User: How does this nanobody sit on its target, a DUF2695 domain-containing protein from Acidobacteriaceae?

Starting design: EVQLVESGGGLVQAGGSLRLSCVASGITSSLGRMAWYRQPPGNERDWVATITPFGTTYADSVKGRFTVSRDNAKNTLYLQMNSLEPEDTATYYCWDRKRNIWGQGTLVTVSS

Target: MAKDFDFDQFVEDIAPDVMAVLERQNFFSQLETEIYPTGKMEESRCIHDFSVSLRLLTNLGHDKDAQEDVLSVLRSKGGFCDCEAVLNAAPESEVRKAYWMAEHAKLQIKSS

Folding the sequences together gives this model.
Amino acid sequence: MAKDFDFDQFVEDIAPDVMAVLERQNFFSQLETEIYPTGKMEESRCIHDFSVSLRLLTNLGHDKDAQEDVLSVLRSKGGFCDCEAVLNAAPESEVRKAYWMAEHAKLQIKSS
Amino acid sequence: EVQLVESGGGLVQAGGSLRLSCVASGITSSLGRMAWYRQPPGNERDWVATITPFGTTYADSVKGRFTVSRDNAKNTLYLQMNSLEPEDTATYYCWDRKRNIWGQGTLVTVSS
């Protein structure tokens, strides 16, 4: 009968609101600019943690408690570091779009 | 020092409604994660609902029947409980994640 706190369900329930706040604050575009200043996926400045994300969230007025909830949502969308937050969790990413366009062009050349 | 005080518990017939309050004294900072838990007689404390600045989430057993809300002007967290059932009988506690503090609890008894 006892029901423990369901962390996965909690993250799922808050994710839409977390993402909406981050979009309104331009979080993902700021992160992308810092991590991919040249716009090329192979030239990432990510050091395989959330150091840039956390600094941006602090600057946007989120305390540590809120930051932990944001990171949980990012992880649920495949973002386990700054670069993955851009490539996997962000709704839109110029670097991701550019990569897909380049890969599509390669496939067109190969198939001709 | 922050203290949490619950009130609003009592005896109610099955199918009835109650609204619980949790007054937080000494809170002067940003909204954080707060939650309602309940402890049925002779059992462990079960999670009921969580509210954050981003949104709310509920245990499956209360979803659709219970609603959490917050009045920031009064530093008060509410739990609206509708369609009460005998299985909802418990002492209800509010919890502040940031400080890991609990209220004293308020007893809800639902009779058949």

Expert: Numbering each chain sequentially, the binder's CDR2 sets Phe54 against a largely hydrophobic patch on the target's helices, while Thr50, Thr52 and Thr57 meet target Phe10. Arg33 in CDR1 and Arg97 and Lys98 in CDR3 face an acidic stretch, and framework Trp47 hydrogen-bonds to target Lys3, backbone to backbone. All structures and outcomes here are computed predictions, untested by experiment.

User: Thr52 touches target Phe10, and Arg97 forms salt bridges with target Asp65, Glu68 and Asp69. Does T52D+R97S reduce affinity?

Expert: Yes, predicted affinity falls, and no reliable pose emerges. Both changes make the binder more negative, which probably suits this acidic surface poorly.

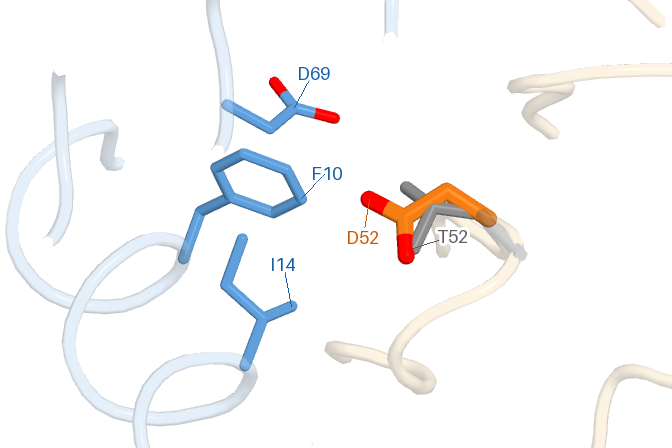
T52D overlaid on the earlier pose, with the old side chain gray, the new orange, and target Phe10, Ile14 and Asp69 blue. Each close-up shows one of several predicted models, with close polar atoms joined by dashes; the discussion ignores those that don't recur across predictions.

User: Pro53 in CDR2 has no steady contact, and Lys98 pairs with target Asp63. How does P53V+K98R change binding?

Expert: It boosts predicted binding and becomes the current lead. Val53 grazes target Ala66, while Arg98 bridges target Asp63 and Asp65, perhaps thanks to its broader charged group. Binder Asp46, Trp47 and Phe54 gain contacts with target Lys3, Asp4 and Ile14, respectively. Either change could be responsible.

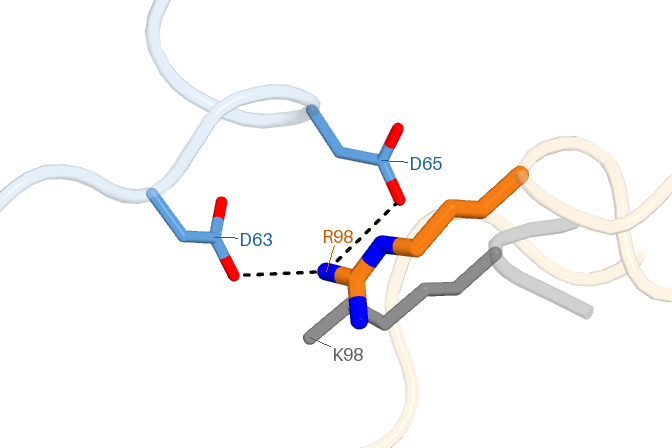
K98R with target Asp63 and Asp65.

User: Phe54 nestles among target residues including Val18, Val21, Ala66 and Val70; Arg97 now pairs with target Glu68. What is the net effect of F54L+R97S?

Expert: A large predicted loss, with no dependable placement. Leucine may underfill the patch, while serine gives up a positive charge.

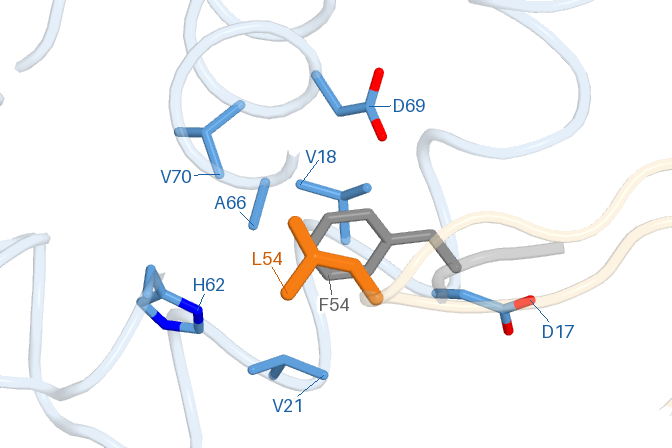
F54L with target Val18, Val21, Ala66 and Val70.

User: Arg33 touches target Phe10 and Asp65 and salt-bridges to Asp69; Arg97 pairs with target Glu68. Does R33M+R97K reduce affinity?

Expert: Yes, modelled affinity drops sharply, and the pose is uncertain. Lysine keeps its position's charge, so suspicion falls on losing Arg33's salt bridge, though that change is not isolated.

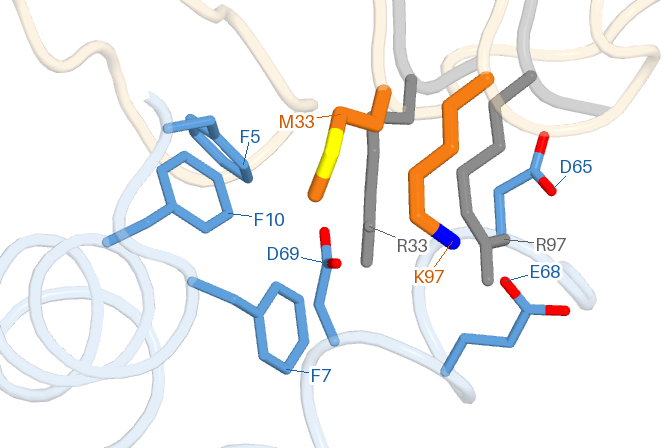
R33M+R97K with target Phe10, Asp65, Glu68 and Asp69.

User: Gly32 in CDR1 brushes target Asp65, and Thr50 rests against target Phe5 and Phe10. What does G32D+T50R do to binding?

Expert: It severely erodes predicted binding, leaving no convincing pose. Aspartate may repel the acidic stretch, and arginine may crowd the aromatic rings.

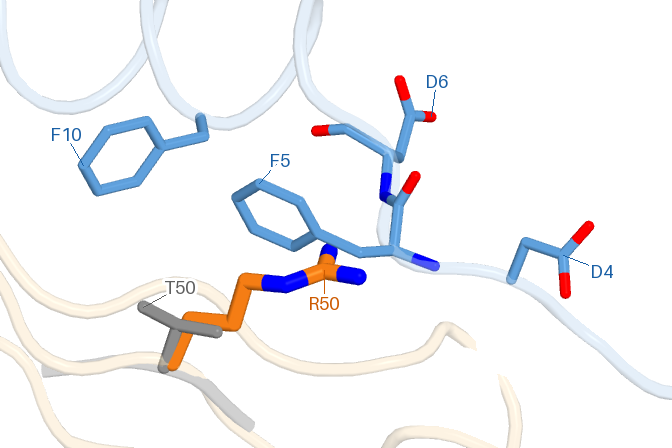
T50R overlaid on the earlier pose, with target Phe5 and Phe10.

User: Thr50 and Thr52 both touch target Phe10, and Thr52 now hydrogen-bonds to target Asp69. What is the net effect of T50R+T52S?

Expert: A large computed loss, without a settled pose. Both variants carrying Arg50 fare badly, suggesting limited room there, although serine also removes a packing methyl group.

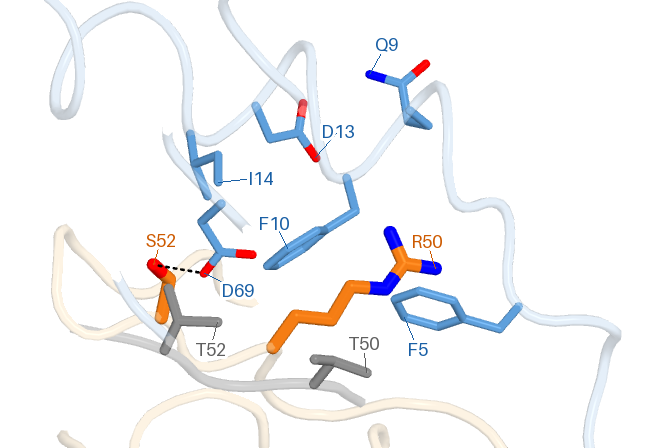
T50R+T52S with target Phe5, Phe10 and Asp69.

User: Phe54 occupies the hydrophobic patch, and Arg98 bridges target Asp63 and Asp65. Does F54Q+R98L weaken binding?

Expert: Yes, predicted binding is far weaker, and the placement is doubtful. Polar glutamine probably matches the patch poorly, and leucine cannot form salt bridges.

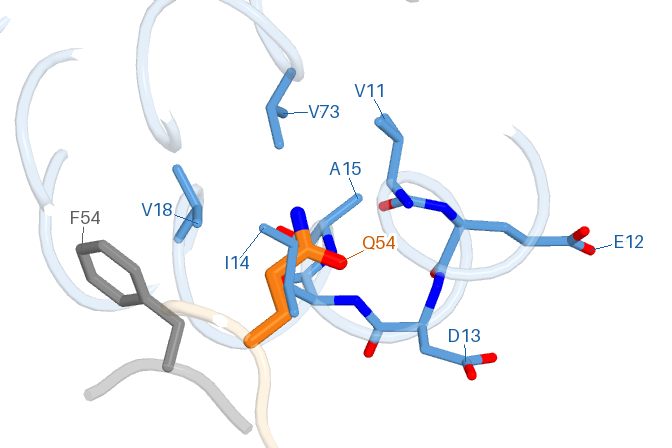
F54Q overlaid on the earlier pose, with target Ile14, Val18 and Val73.

User: Ser30 in CDR1 has no steady contact, and Gly55 in CDR2 skims target Ile14. How does S30R+G55I change binding?

Expert: It greatly erodes modelled binding, and no clear pose remains. A branched side chain replacing glycine might distort the turn that presents Phe54.

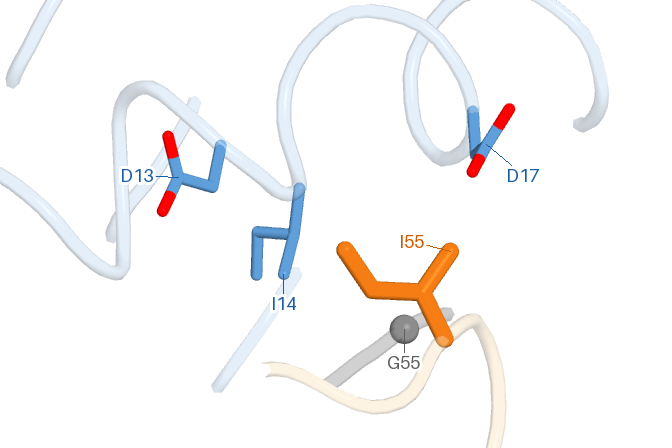
G55I with target Asp13, Ile14 and Asp17.

User: Phe54 covers the patch, while Thr57 touches target Gln9 and Phe10 and hydrogen-bonds to Asp13. What is the net result of F54N+T57V?

Expert: A large predicted loss, with the interface unresolved. Asparagine sacrifices hydrophobic surface and valine lacks the hydrogen-bonding hydroxyl, so both may contribute.

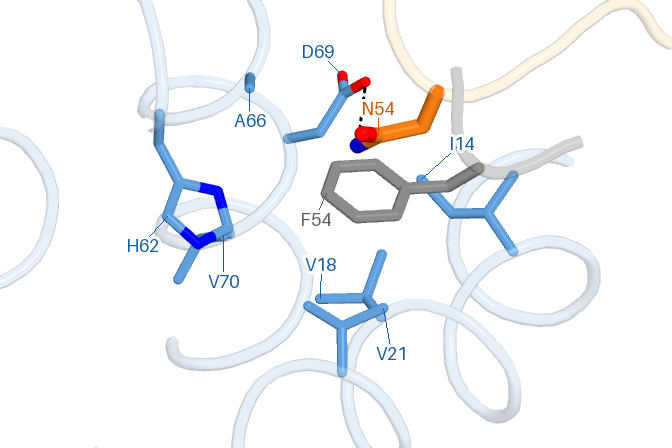
F54N with target Val18, Val21, Ala66 and Val70.

User: Gly32 lies at the edge of target Asp65, and Thr57 bonds to target Asp13. Does G32N+T57W lower affinity?

Expert: Yes, expected affinity falls steeply, with no trustworthy pose. Both changes add bulk where space may be tight.

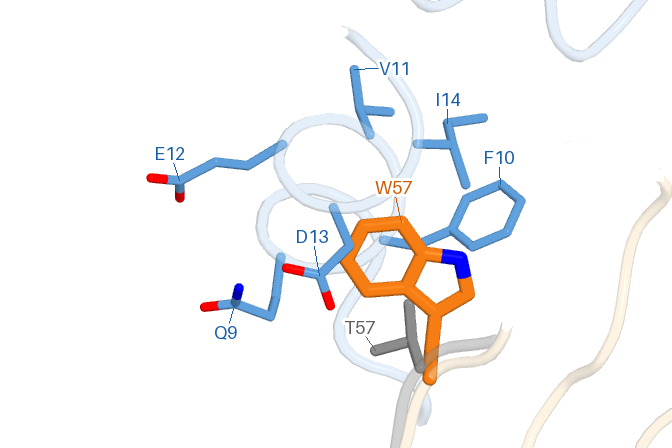
T57W overlaid on the earlier pose, with target Gln9, Phe10 and Asp13.

User: Ser30 has no steady partner, and Thr57 meets target Gln9, Phe10 and Asp13. How does S30N+T57S affect binding?

Expert: It boosts predicted binding, making this variant the current lead. Ser57 keeps target Phe10 and the Asp13 hydrogen bond but drops Gln9. Asn30 has no steady partner either, and Phe54 loses target Ile14. These contacts do not explain the gain.

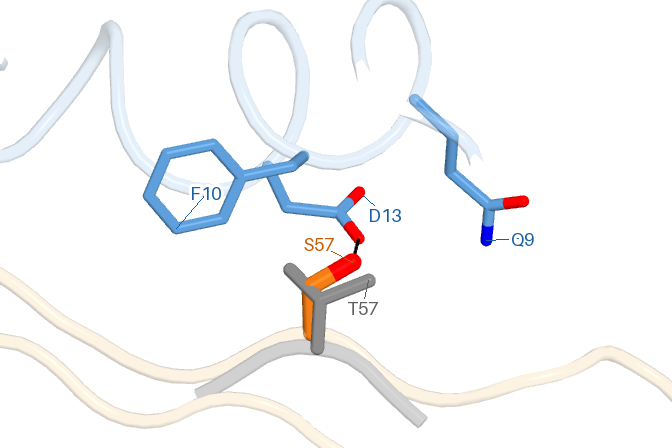
T57S with target Gln9, Phe10 and Asp13.

User: Arg97 pairs with target Glu68, and Arg98 with target Asp63 and Asp65. What is the net effect of R97H+R98S?

Expert: Essentially none is predicted, so the current lead stays. His97 hydrogen-bonds to target Asp65, which Ser98 just reaches, while Arg33 and Phe54 gain packing against target Asp65 and Asp17, respectively. These contacts may offset the lost salt bridges.

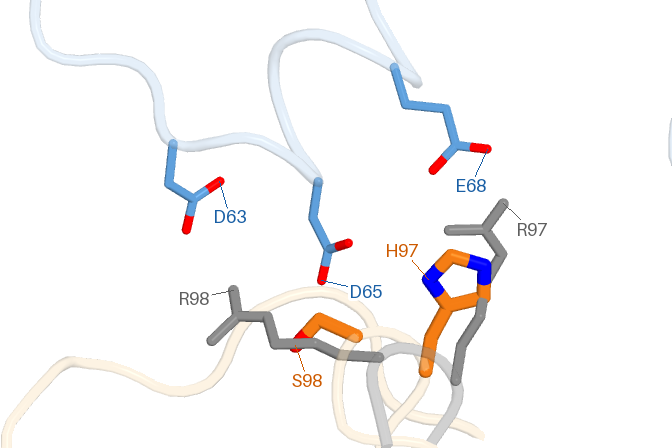
R97H+R98S with target Asp63, Asp65 and Glu68.

User: Arg33 engages target Phe10 and Asp69, and Thr56 in CDR2 grazes target Asp13 and Ile14. Does R33L+T56H reduce affinity?

Expert: Yes, computed affinity drops greatly, and the binder has no assured position. Leucine cannot replace Arg33's salt bridge, a plausible cause, though histidine's bulk could also matter.

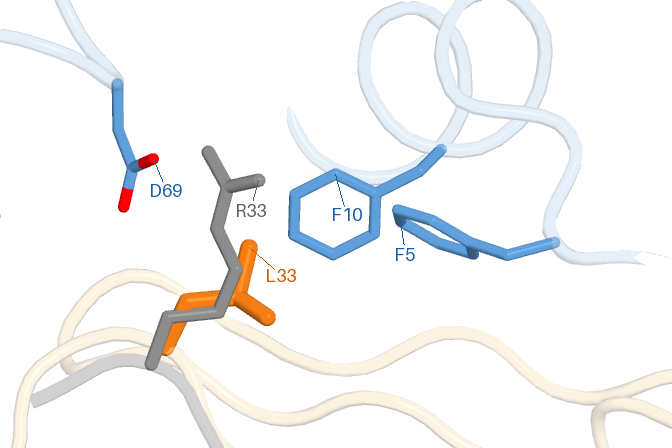
R33L with target Phe5, Phe10 and Asp69.

User: Ser29 in CDR1 makes no lasting contact, and Thr56 only skims target Asp13 and Ile14. What does S29G+T56A do to binding?

Expert: It improves modelled binding, and this becomes the current lead. Gly29 finds no steady partner and Ala56 skims the same residues, so the contacts leave the gain unexplained.

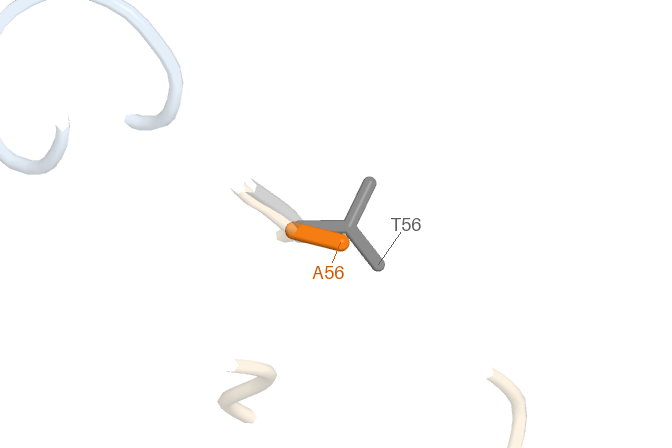
T56A, with no target residue close enough to draw.

User: Ala56 lightly touches target Asp13 and Ile14, and Arg97 pairs with target Glu68. What is the net effect of A56T+R97G?

Expert: A large predicted loss. Thr56 brushes only target Asp13, and Gly97 holds no steady contact. Restoring threonine may undo an earlier benefit, while glycine, unlike arginine or histidine, offers no side chain for bonding and may loosen CDR3.

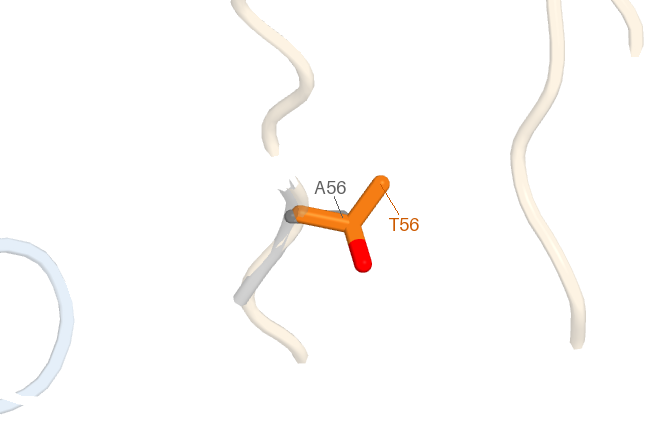
A56T, with no target residue near enough to show.

User: Phe54 sits against target Val18, Val21 and their neighbours, and Arg97 reaches target Glu68. Does F54P+R97Y reduce affinity?

Expert: Yes, predicted affinity is far lower, with no credible pose. Proline probably loses packing and constrains CDR2, while tyrosine removes a charge.

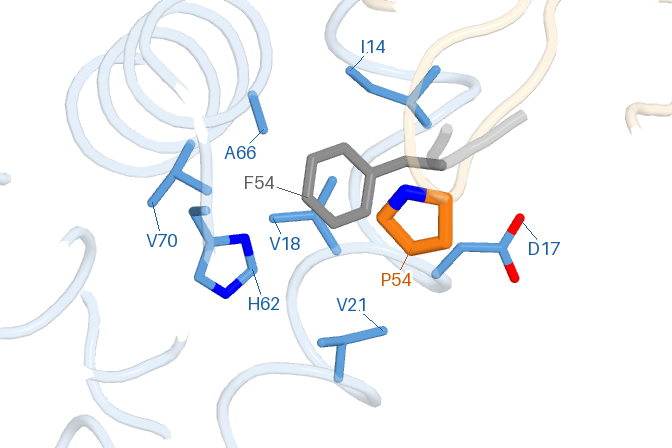
F54P with target Val18, Val21, Ala66 and Val70.

User: Arg33 contacts target Phe10, Asp65 and Asp69, and Phe54 fills the patch. How does R33Y+F54W change binding?

Expert: It strongly erodes expected binding, leaving the arrangement uncertain. Tyrosine cannot supply the salt bridge, and tryptophan, although aromatic, may be too large.

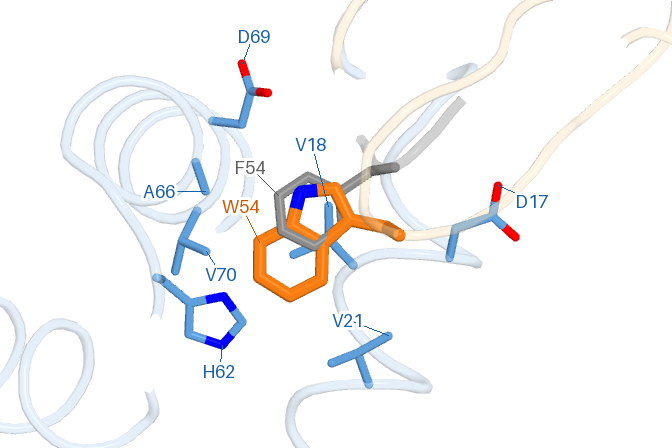
F54W with target Val18, Val21, His62 and Val70.

User: Which design is best overall?

Expert: The one carrying S29G+S30N+P53V+T56A+T57S+K98R. It is predicted to bind far better than the start, with moderate confidence in its interface.

Final design: EVQLVESGGGLVQAGGSLRLSCVASGITGNLGRMAWYRQPPGNERDWVATITVFGASYADSVKGRFTVSRDNAKNTLYLQMNSLEPEDTATYYCWDRRRNIWGQGTLVTVSS

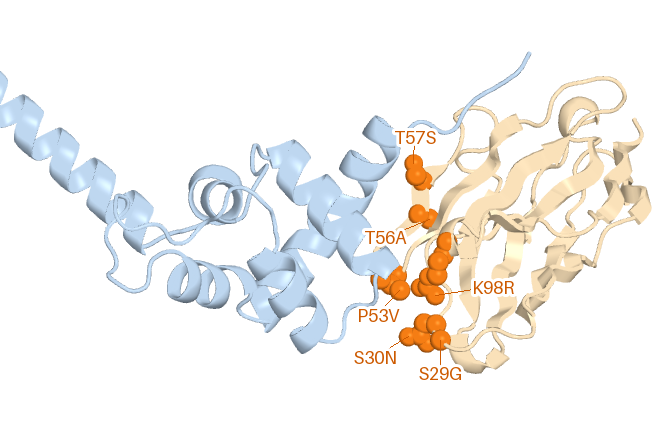
The final complex, with the target pale blue, the binder pale orange and side chains differing from the start as orange spheres.

User: What does this target want from a binder?

Expert: The predictions favor hydrophobic packing bordered by positive charge, though paired changes make each position's role an inference. On the binder, they favor Phe54 against target Val18, Val21, Ala66 and Val70, and Arg33 spanning target Phe10 and Asp69. Small hydroxyl-bearing side chains at binder positions 50, 52 and 57 fit around target Phe10, with the latter two hydrogen-bonding to target Asp69 and Asp13. Binder Trp47, never varied, holds the target's N-terminal segment.

Arginines at binder positions 97 and 98 suit the acidic stretch, although histidine and serine together do about as well. The predictions argue against replacing Phe54 or Arg33, adding negative charge near the target's acids, placing glycine at 97, or adding bulk at 32, 50, 55 or 57.